The target was a DMP19 family protein from Methylomicrobium lacus.

Target sequence: MADLIDTTVDKLIRRGFDPMRSPFAHKVAVMLVTAQGIIDNGGFEYLFGNPFHQETRLEDFIAVYEAVGAAKSAEAFQVALTRWREGLSDFESLDAVLWANSEANYKKLDEYIVNHESEYV

Starting nanobody (VHH) sequence, numbered sequentially like the target: EVQLVESGGGLVRAGGSLRLSCAASLRTSSLIILRMGWFRQDPGKEREFVAAIRSSRGSTSYPDSVKGRFTISKDNARNAVYLQMNNLKPEDTAVYYCAVLVLDGGVFALRDYWGQGTQVTVSS

Modelled complex:
């Protein structure tokens, strides 16, 4: 069976995804996968160390977790972003939230894509 | 840039086993491996999908021709993927290619990377 999330992200990227101009539903798919993937590999330290291009708004990462109903992950992300902007780098407890919810967050994204099918045609 | 190192091919009798390995080296923290997998190709034919595994969730997929005989697994710490091939048949003879789909999170771009291939030969 083809992976709906991977297929959707592949399609959106090849069509020219832009974090400032793309529809919000496209940001949900692409940016959630981006953030969760980076955090799964190296936590928030990895994410904030990533040299995102200047048009990427880090608050959009929080918004996409909220949109799929991943409230605990969105809250942890908000706390982590605040800490990072204040020059703090202690993310261990926040990483744990994202790691513990990684599978559930991907399931929520899958449901979001199914429920917003017209946005992904 | 991503570098792939493949190993594990060779000659084996029908009914035997081989284990292929592929390790990916990522140059920047913005690169996310979305999927790793294996394809194979006979001379003069198109490449055939063999196995894939999602990096973060570990879900796997296989065509019917190898289900139950081949198992893909990964080692997240090494960015490595393995293909355990059991009960090999002469029809499994091919060049096996590691393939990696990478999301460049800094620019939101997808990139495909392929290994150079490793020969697997299954004799009767």
């Amino acid at each position: 069976m083809a992976d709906l999330i991977d297929t959707t992200v592949d399609k959106l990227i090849r069509r020219g995804f832009d974090p400032m101009r793309s529809p919000f539903a496209h940001k949900v798919a692409v940016m959630l996968v981006t953030a969760q993937g980076i955090i799964d590999n190296g936590g928030f330290e990895y994410l904030f160390g990533n040299p995102f291009h200047q048009e990427t708004r880090l608050e959009d990462f929080i918004a996409v977790y909220e949109a799929v109903g991943a409230a605990k992950s969105a809250e942890a992300f908000q706390v982590a972003l605040t800490r990072w902007r204040e020059g703090l780098s202690d993310f261990e407890s926040l990483d744990a939230v994202l790691w513990a919810n990684s599978e559930a967050n991907y399931k929520k994204l899958d449901e979001y894509i199914v429920n917003h099918e017209s946005e992904y045609v | 840039e991503v570098q792939l190192v493949e190993s594990g091919g060779g000659l084996v009798r029908a009914g035997g086993s081989l284990r292929l390995s592929c390790a990916a080296s990522l140059r920047t923290s913005s690169l996310i491996i979305l999927r790793m997998g294996w394809f194979r190709q006979d001379p003069g034919k198109e490449r055939e999908f063999v196995a894939a595994i999602r990096s973060s969730r570990g879900s796997t997929s296989y065509p019917d021709s190898v289900k139950g005989r081949f198992t893909i697994s990964k080692d997240n710490a090494r960015n490595a993927v393995y293909l355990q091939m059991n009960n090999l048949k002469p029809e499994d003879t091919a060049v096996y290619y590691c393939a990696v789909l990478v999301l460049d999170g800094g620019v939101f771009a997808l990139r495909d990377y392929w290994g150079q291939g490793t020969q697997v030969t299954v004799s009767s």

All structures and effects on binding described here were predicted by computation, and none was measured.

The first design, with methionine in place of Arg35 in the binder's CDR1, was predicted to diminish binding. Arg35 had formed a salt bridge with target Asp6, whereas the methionine variant could not be placed reliably on the target. Methionine is long and flexible but uncharged, so loss of the charge pairing was a likely cause. The starting sequence remained the parent sequence, the best so far and the basis for further edits.

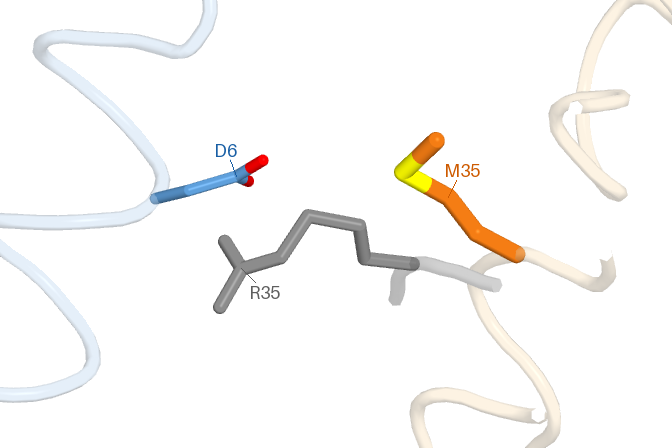
Methionine in place of binder Arg35 near target Asp6, with the old side chain in gray, the new one in orange and the target residue in blue. Here and below, any dashes link polar atoms that lie close in one sampled model; a bond that most other predictions lack is treated as absent in the text.

Leucine in place of Gly105 in CDR3 was disfavored by the calculation and was not kept. The glycine had grazed target Thr34, Asn50 and Phe52, and no dependable binding geometry emerged after the edit. A branched side chain may have been too bulky for this spot, or the loop may have needed the backbone freedom of glycine.

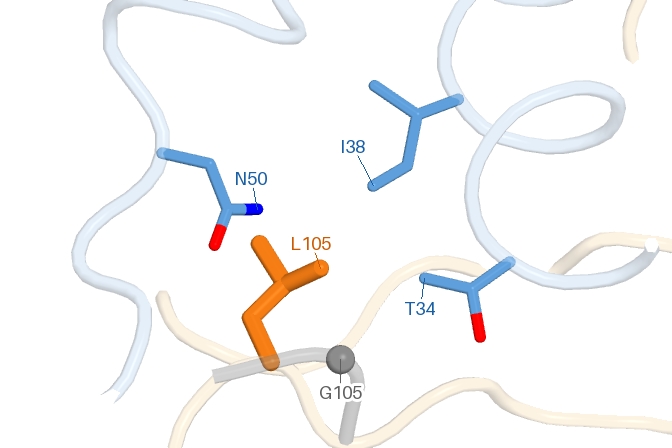
Leucine in place of binder Gly105, with target Thr34, Ile38 and Asn50.

A design combining threonine in place of Leu34 in CDR1 with isoleucine in place of Leu103 and serine in place of Phe108 in CDR3 was predicted to diminish binding. Leu34 had only brushed target Val33, and Leu103 had rested on target Thr34. Phe108 had filled a largely hydrophobic site made of target Phe17, Pro19, Val30, Met31, Thr34, Phe52 and Thr56. A small, polar serine would be a poor substitute for that ring, but the variant's placement was uncertain and the effects of the edits could not be separated. All three were dropped.

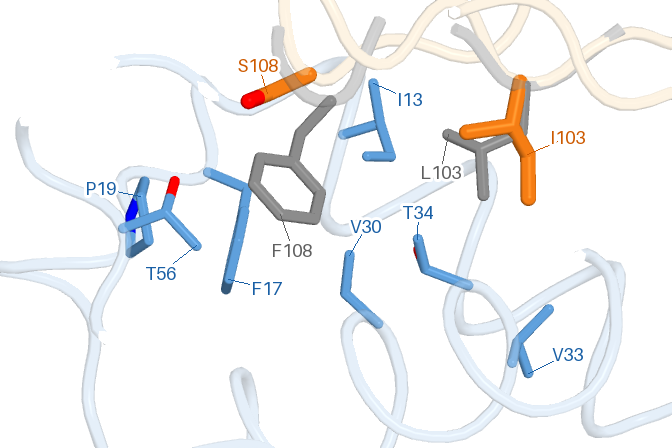
Serine in place of binder Phe108 and isoleucine in place of Leu103, laid onto the parent pose, with target residues including Phe17, Pro19, Val30 and Thr34.

The calculation strongly disfavored a design with phenylalanine in place of Arg54 in CDR2, together with asparagine in place of Leu103 and glutamine in place of Leu110 in CDR3. Arg54 had lacked a consistent partner, but Leu103 had lain against target Thr34, and Leu110 against target Val9 and Ile13. The variant gave no trustworthy complex. Putting polar amides against this helical surface plausibly cost hydrophobic packing, although no single edit could be blamed. The parent sequence was retained.

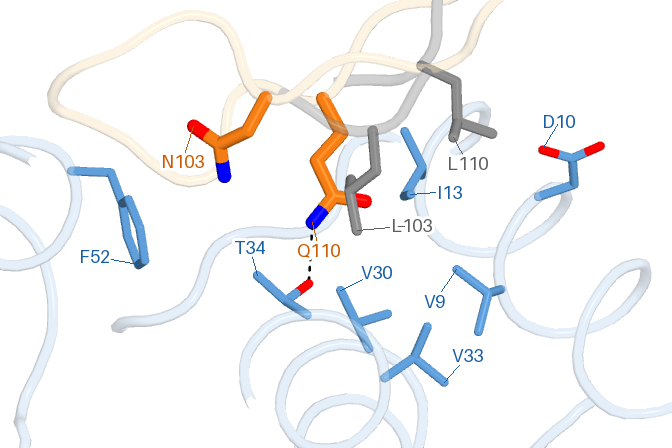
Glutamine in place of binder Leu110 and asparagine in place of Leu103, with target residues including Val9, Ile13 and Thr34.

Phenylalanine in place of Leu110 was predicted to diminish binding and was set aside. The leucine's contacts with target Val9 and Ile13 gave way to an ill-defined binding mode. Because phenylalanine is also hydrophobic, the result suggested that shape mattered here, with a rigid ring fitting the helix less well than a smaller aliphatic group.

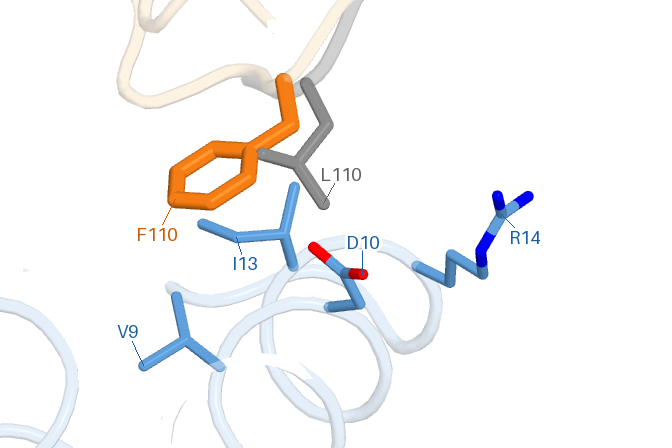
Phenylalanine in place of binder Leu110, with target Val9, Asp10, Ile13 and Arg14.

With asparagine in place of Leu110, the design was disfavored by the calculation, and leucine again stayed. The modelled complex was too uncertain to show what replaced the packing against target Val9 and Ile13. Asparagine is close to leucine in size but polar. Read alongside the phenylalanine result, this pointed to a need for both moderate size and nonpolar character.

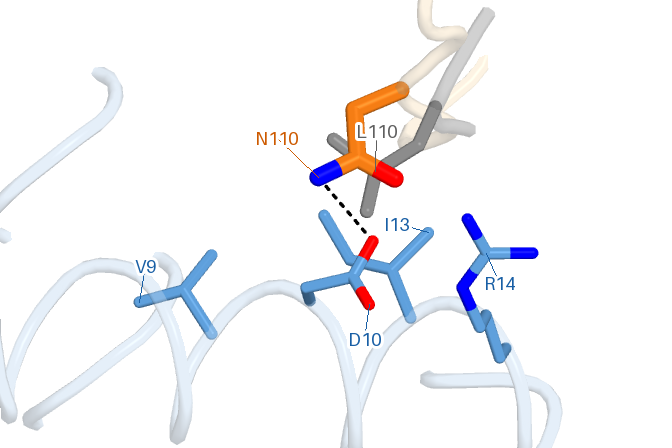
Asparagine in place of binder Leu110, with target Val9, Asp10, Ile13 and Arg14.

Proline in place of Ser29 in CDR1 was predicted to boost binding. The serine had made no persistent contact, whereas the proline packed against target Tyr46. Proline rings often sit well on aromatic side chains, and the restricted backbone may also have steadied the loop. The gain came even though binder Phe108 lost its contacts with target Met31 and Thr56. This design became the parent sequence.

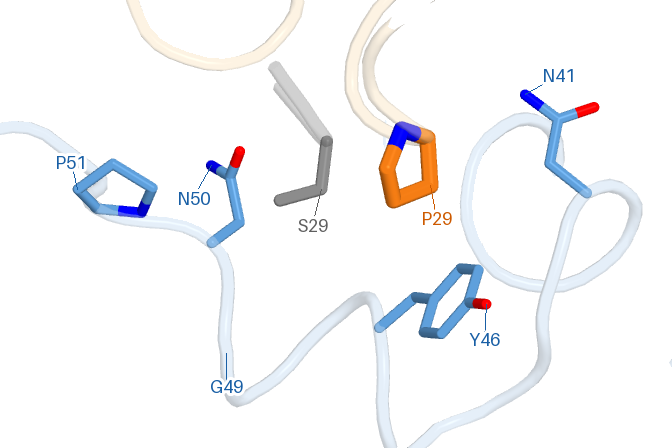
Proline in place of binder Ser29, with target residues including Asn41, Tyr46 and Asn50.

Proline in place of Asp112 in CDR3 was strongly disfavored by the calculation and was discarded. Asp112 had formed a salt bridge with target Arg14 in the starting design but made only marginal contact with it in the parent sequence. That contact alone hardly explained so large an effect. Proline lacks a backbone amide hydrogen and may have distorted the base of CDR3, though the variant yielded no reliable structure of the complex to confirm this.

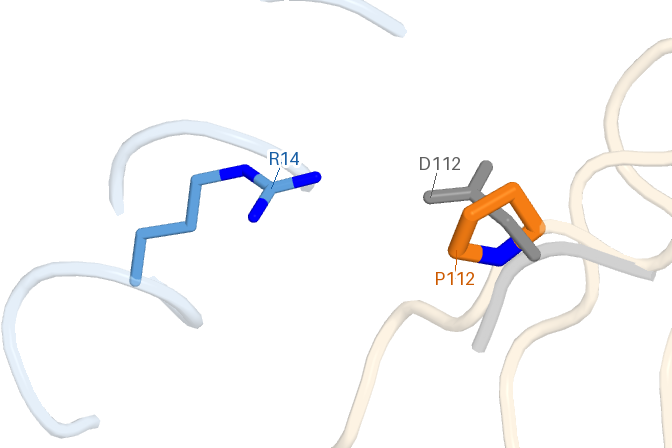
Proline in place of binder Asp112, laid onto the parent pose, with target Arg14.

A design with tryptophan in place of Gly105, asparagine in place of Gly106 and leucine in place of Ala109, all in CDR3, was predicted to diminish binding greatly. The original residues had only skimmed the target: Gly105 at Thr34, Asn50 and Phe52, Gly106 along the loop from Asn50 to His53, and Ala109 at Ile13. With all three enlarged, the binder had no well-defined position. Crowding was a reasonable inference, consistent with the earlier leucine at position 105, but it could not be assigned to one edit. None was kept.

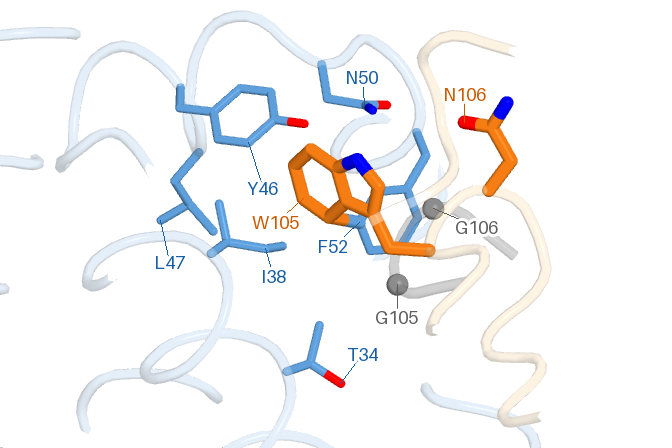
Tryptophan in place of binder Gly105 and asparagine in place of Gly106, with target residues including Thr34, Ile38, Asn50 and Phe52.

The calculation strongly disfavored serine in place of Leu103, and the parent sequence stood. In that sequence the leucine packed against both Ile13 and Thr34 of the target, spanning two helical segments, whereas the serine variant could not be positioned with confidence. A short hydroxyl side chain probably could not cover the same nonpolar surface. This single edit showed the importance of a position previously changed only in combination.

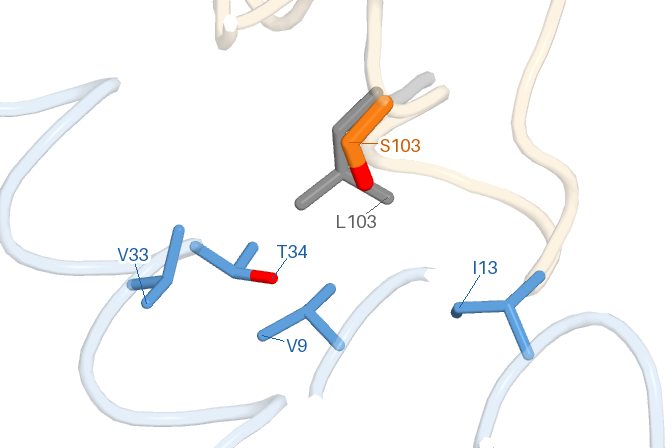
Serine in place of binder Leu103, laid onto the parent pose, with target Val9, Ile13, Val33 and Thr34.

Phenylalanine in place of Leu110, now in the presence of Pro29, was predicted to diminish binding sharply. Here the leucine had lain against target Asp10, Ile13 and Arg14, along one face of a helix, and the variant had no convincing binding mode. The ring apparently suited this surface poorly in either background, and the edit was not carried forward.

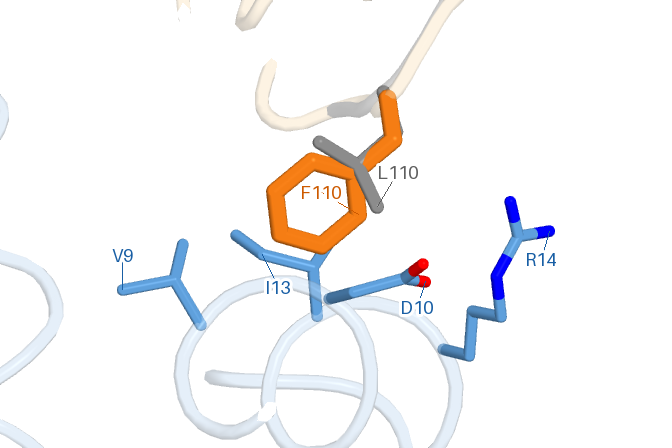
Phenylalanine in place of binder Leu110, laid onto the parent pose, with target Val9, Asp10, Ile13 and Arg14.

A design with lysine in place of Leu31 in CDR1 was disfavored by the calculation. The backbone of Leu31 had hydrogen-bonded to target Asn41, but the lysine made only glancing contact with that residue. Since lysine offers the same backbone groups, the side chain presumably acted indirectly, by altering how the loop sat. Leucine was retained.

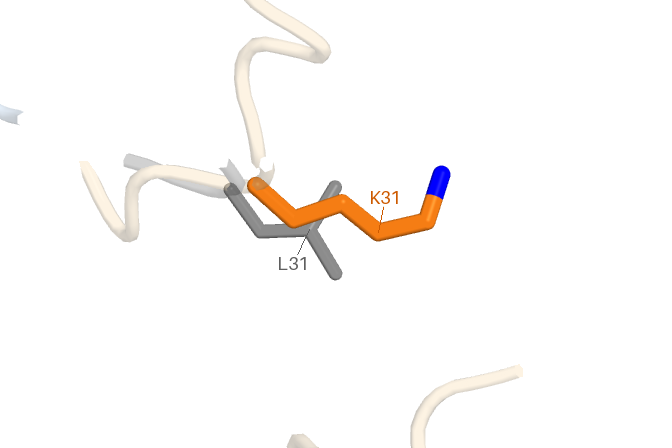
Lysine in place of binder Leu31, with no target residue close enough to be drawn.

Valine in place of Ile32 in CDR1, proline in place of Ser56 in CDR2 and serine in place of Gly106 in CDR3 were together predicted to boost binding greatly. Ile32 had packed against target Thr34, Gly37 and Ile38, of which the smaller valine kept only Gly37. Pro56 preserved the serine's contact with target Tyr106 and added target Ile5, both suitable partners for a nonpolar ring. Ser106, much like the glycine, lightly touched target Pro51, Phe52 and His53.

Elsewhere, binder Leu34 gained packing against target Val9, and binder Arg54 and Arg57 formed hydrogen bonds to the backbone of target Asp3 and Ala2, respectively. These changes suggested closer seating against the target's N-terminal region, although no edit could be credited individually. All three entered the parent sequence.

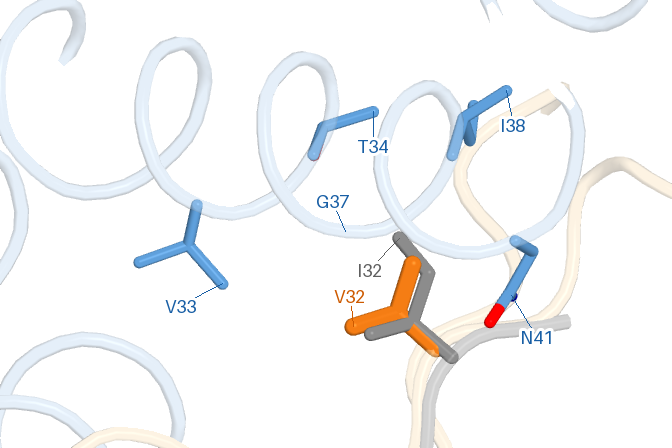
Valine in place of binder Ile32, with target Val33, Thr34, Gly37, Ile38 and Asn41.

Lysine in place of Ser30 in CDR1 was favored by the calculation. The serine had scarcely reached target Ile38 and Asn50. The lysine packed against target Ile38 and Phe52 and hydrogen-bonded to the backbone of target Tyr46, Leu47 and Asn50. Both parts of the side chain appeared useful, with the methylene groups covering nonpolar surface and the terminal amine reaching backbone carbonyls.

In addition, binder Val32 gained contact with target Ile38, Ser106 formed a main-chain hydrogen bond with the backbone of target Gln54, and Val107 settled against target His53. Binder Leu34 lost its packing against target Val9. This design was adopted as the parent sequence.

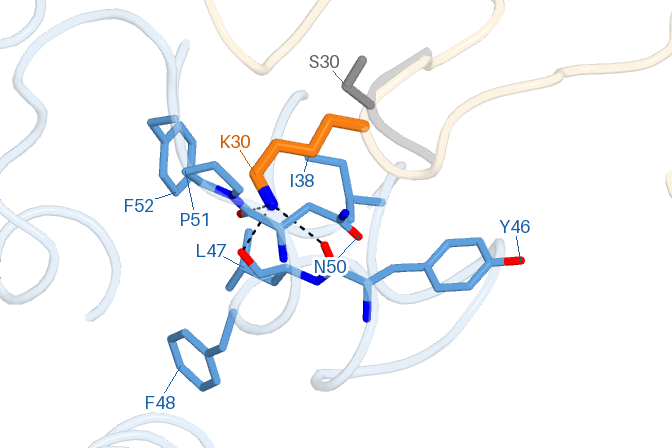
Lysine in place of binder Ser30, with target residues including Ile38, Tyr46, Leu47, Asn50 and Phe52.

A design carrying proline in place of Arg35, valine in place of Ser106 and phenylalanine in place of Leu110 was predicted to diminish binding greatly. Arg35 had by now formed salt bridges with target Asp6 and Asp10, despite lying near the like charge of target Arg14. Ser106 had shared backbone hydrogen bonds with target His53 and Gln54, and Leu110 had rested on target Asp10, Ile13 and Arg14. No credible complex was obtained for the variant. Charge pairing, backbone pairing and packing may all have suffered, and the edits were dropped.

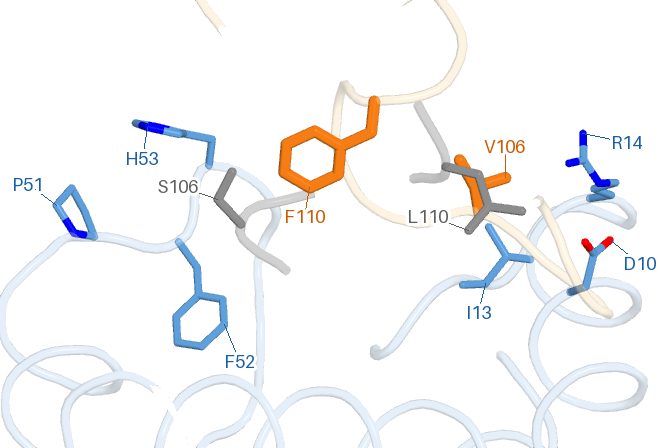
Valine in place of binder Ser106 and phenylalanine in place of Leu110, laid onto the parent pose, with target residues including Ile13, Arg14, Phe52 and His53.

The combination of tyrosine in place of Arg35, glutamine in place of Val107 and phenylalanine in place of Leu110 was strongly disfavored by the calculation. The salt bridges of Arg35 and the packing of Val107 against target His53 disappeared, and neither new residue found a stable partner. Phe110 kept contact with target Ile13 but exchanged Asp10 and Arg14 for Val33. The binder also shifted, so that Pro29 left target Asn50, Pro56 left target Ile5, and Leu31 lost its hydrogen bond to target Asn41. The disruption thus extended well beyond the edited sites, and the parent sequence was kept.

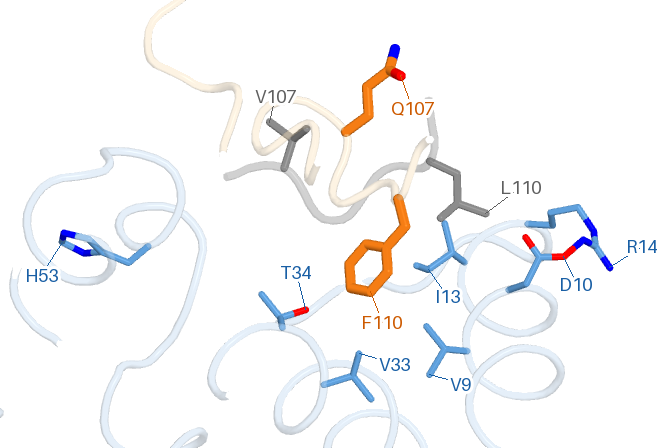
Phenylalanine in place of binder Leu110 and glutamine in place of Val107, with target residues including Asp10, Ile13, Arg14, Val33 and His53.

On its own, tyrosine in place of Arg35 was predicted to diminish binding greatly and was not adopted. The salt bridges to target Asp6 and Asp10 were lost, and the tyrosine made no lasting contact. In CDR2, Arg57 no longer packed against target Ile5, nor Ser59 against target Asp3. This edit was therefore sufficient for a large loss, although that did not show its earlier companions to be harmless. Methionine, proline and tyrosine all lacked a positive charge, supporting the inference that this acidic patch called for one.

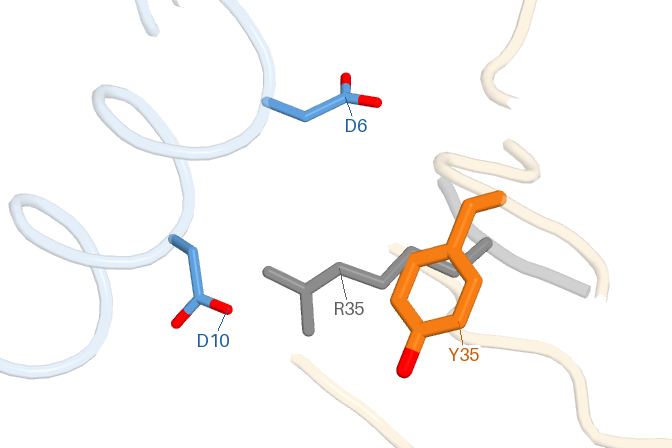
Tyrosine in place of binder Arg35, with target Asp6 and Asp10.

The best design overall carried proline in place of Ser29, lysine in place of Ser30, valine in place of Ile32, proline in place of Ser56 and serine in place of Gly106. The calculation strongly favored it over the starting sequence, and its interface was predicted with confidence.

Final nanobody sequence: EVQLVESGGGLVRAGGSLRLSCAASLRTPKLVILRMGWFRQDPGKEREFVAAIRSPRGSTSYPDSVKGRFTISKDNARNAVYLQMNNLKPEDTAVYYCAVLVLDGSVFALRDYWGQGTQVTVSS

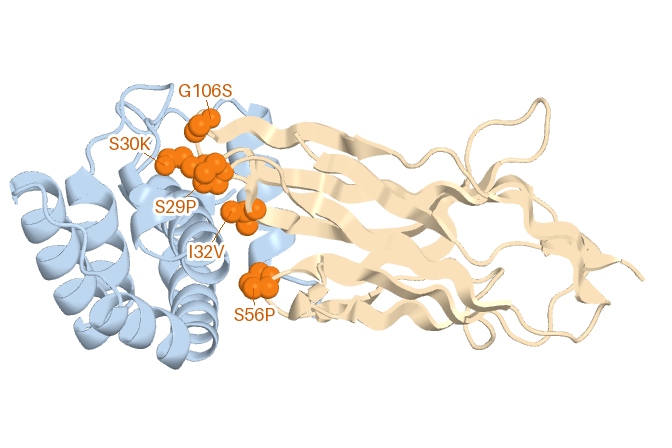
The whole final complex, with the target in pale blue, the binder in pale orange and the side chains that differ from the start as orange spheres.

The predictions favored a binder that engaged this target through all three loops. In CDR1, they favored proline at position 29 against target Tyr46, a long lysine at 30 reaching the backbone of target Tyr46, Leu47 and Asn50, and a positively charged arginine at 35 facing target Asp6 and Asp10. Leu31 supplied a backbone hydrogen bond to target Asn41. In CDR2, Pro56 lay against target Ile5 and Tyr106, Arg54 and Arg57 paired with target Asp6 and Asp110, respectively, and Ser59 hydrogen-bonded to target Asp3. In CDR3, the preferred design had aliphatic leucines at 103 and 110 around target Ile13, an aromatic ring at 108 among target Phe17, Pro19, Val30 and Phe52, and Ser106 and Val107 along the target loop at His53. Val32, Pro56 and Ser106 were supported only as a group, and Phe108 was never edited alone. The predictions argued against neutral replacements for Arg35, lysine at 31, a small polar residue at 103, bulk at 105, phenylalanine or a polar amide at 110, and proline at 112.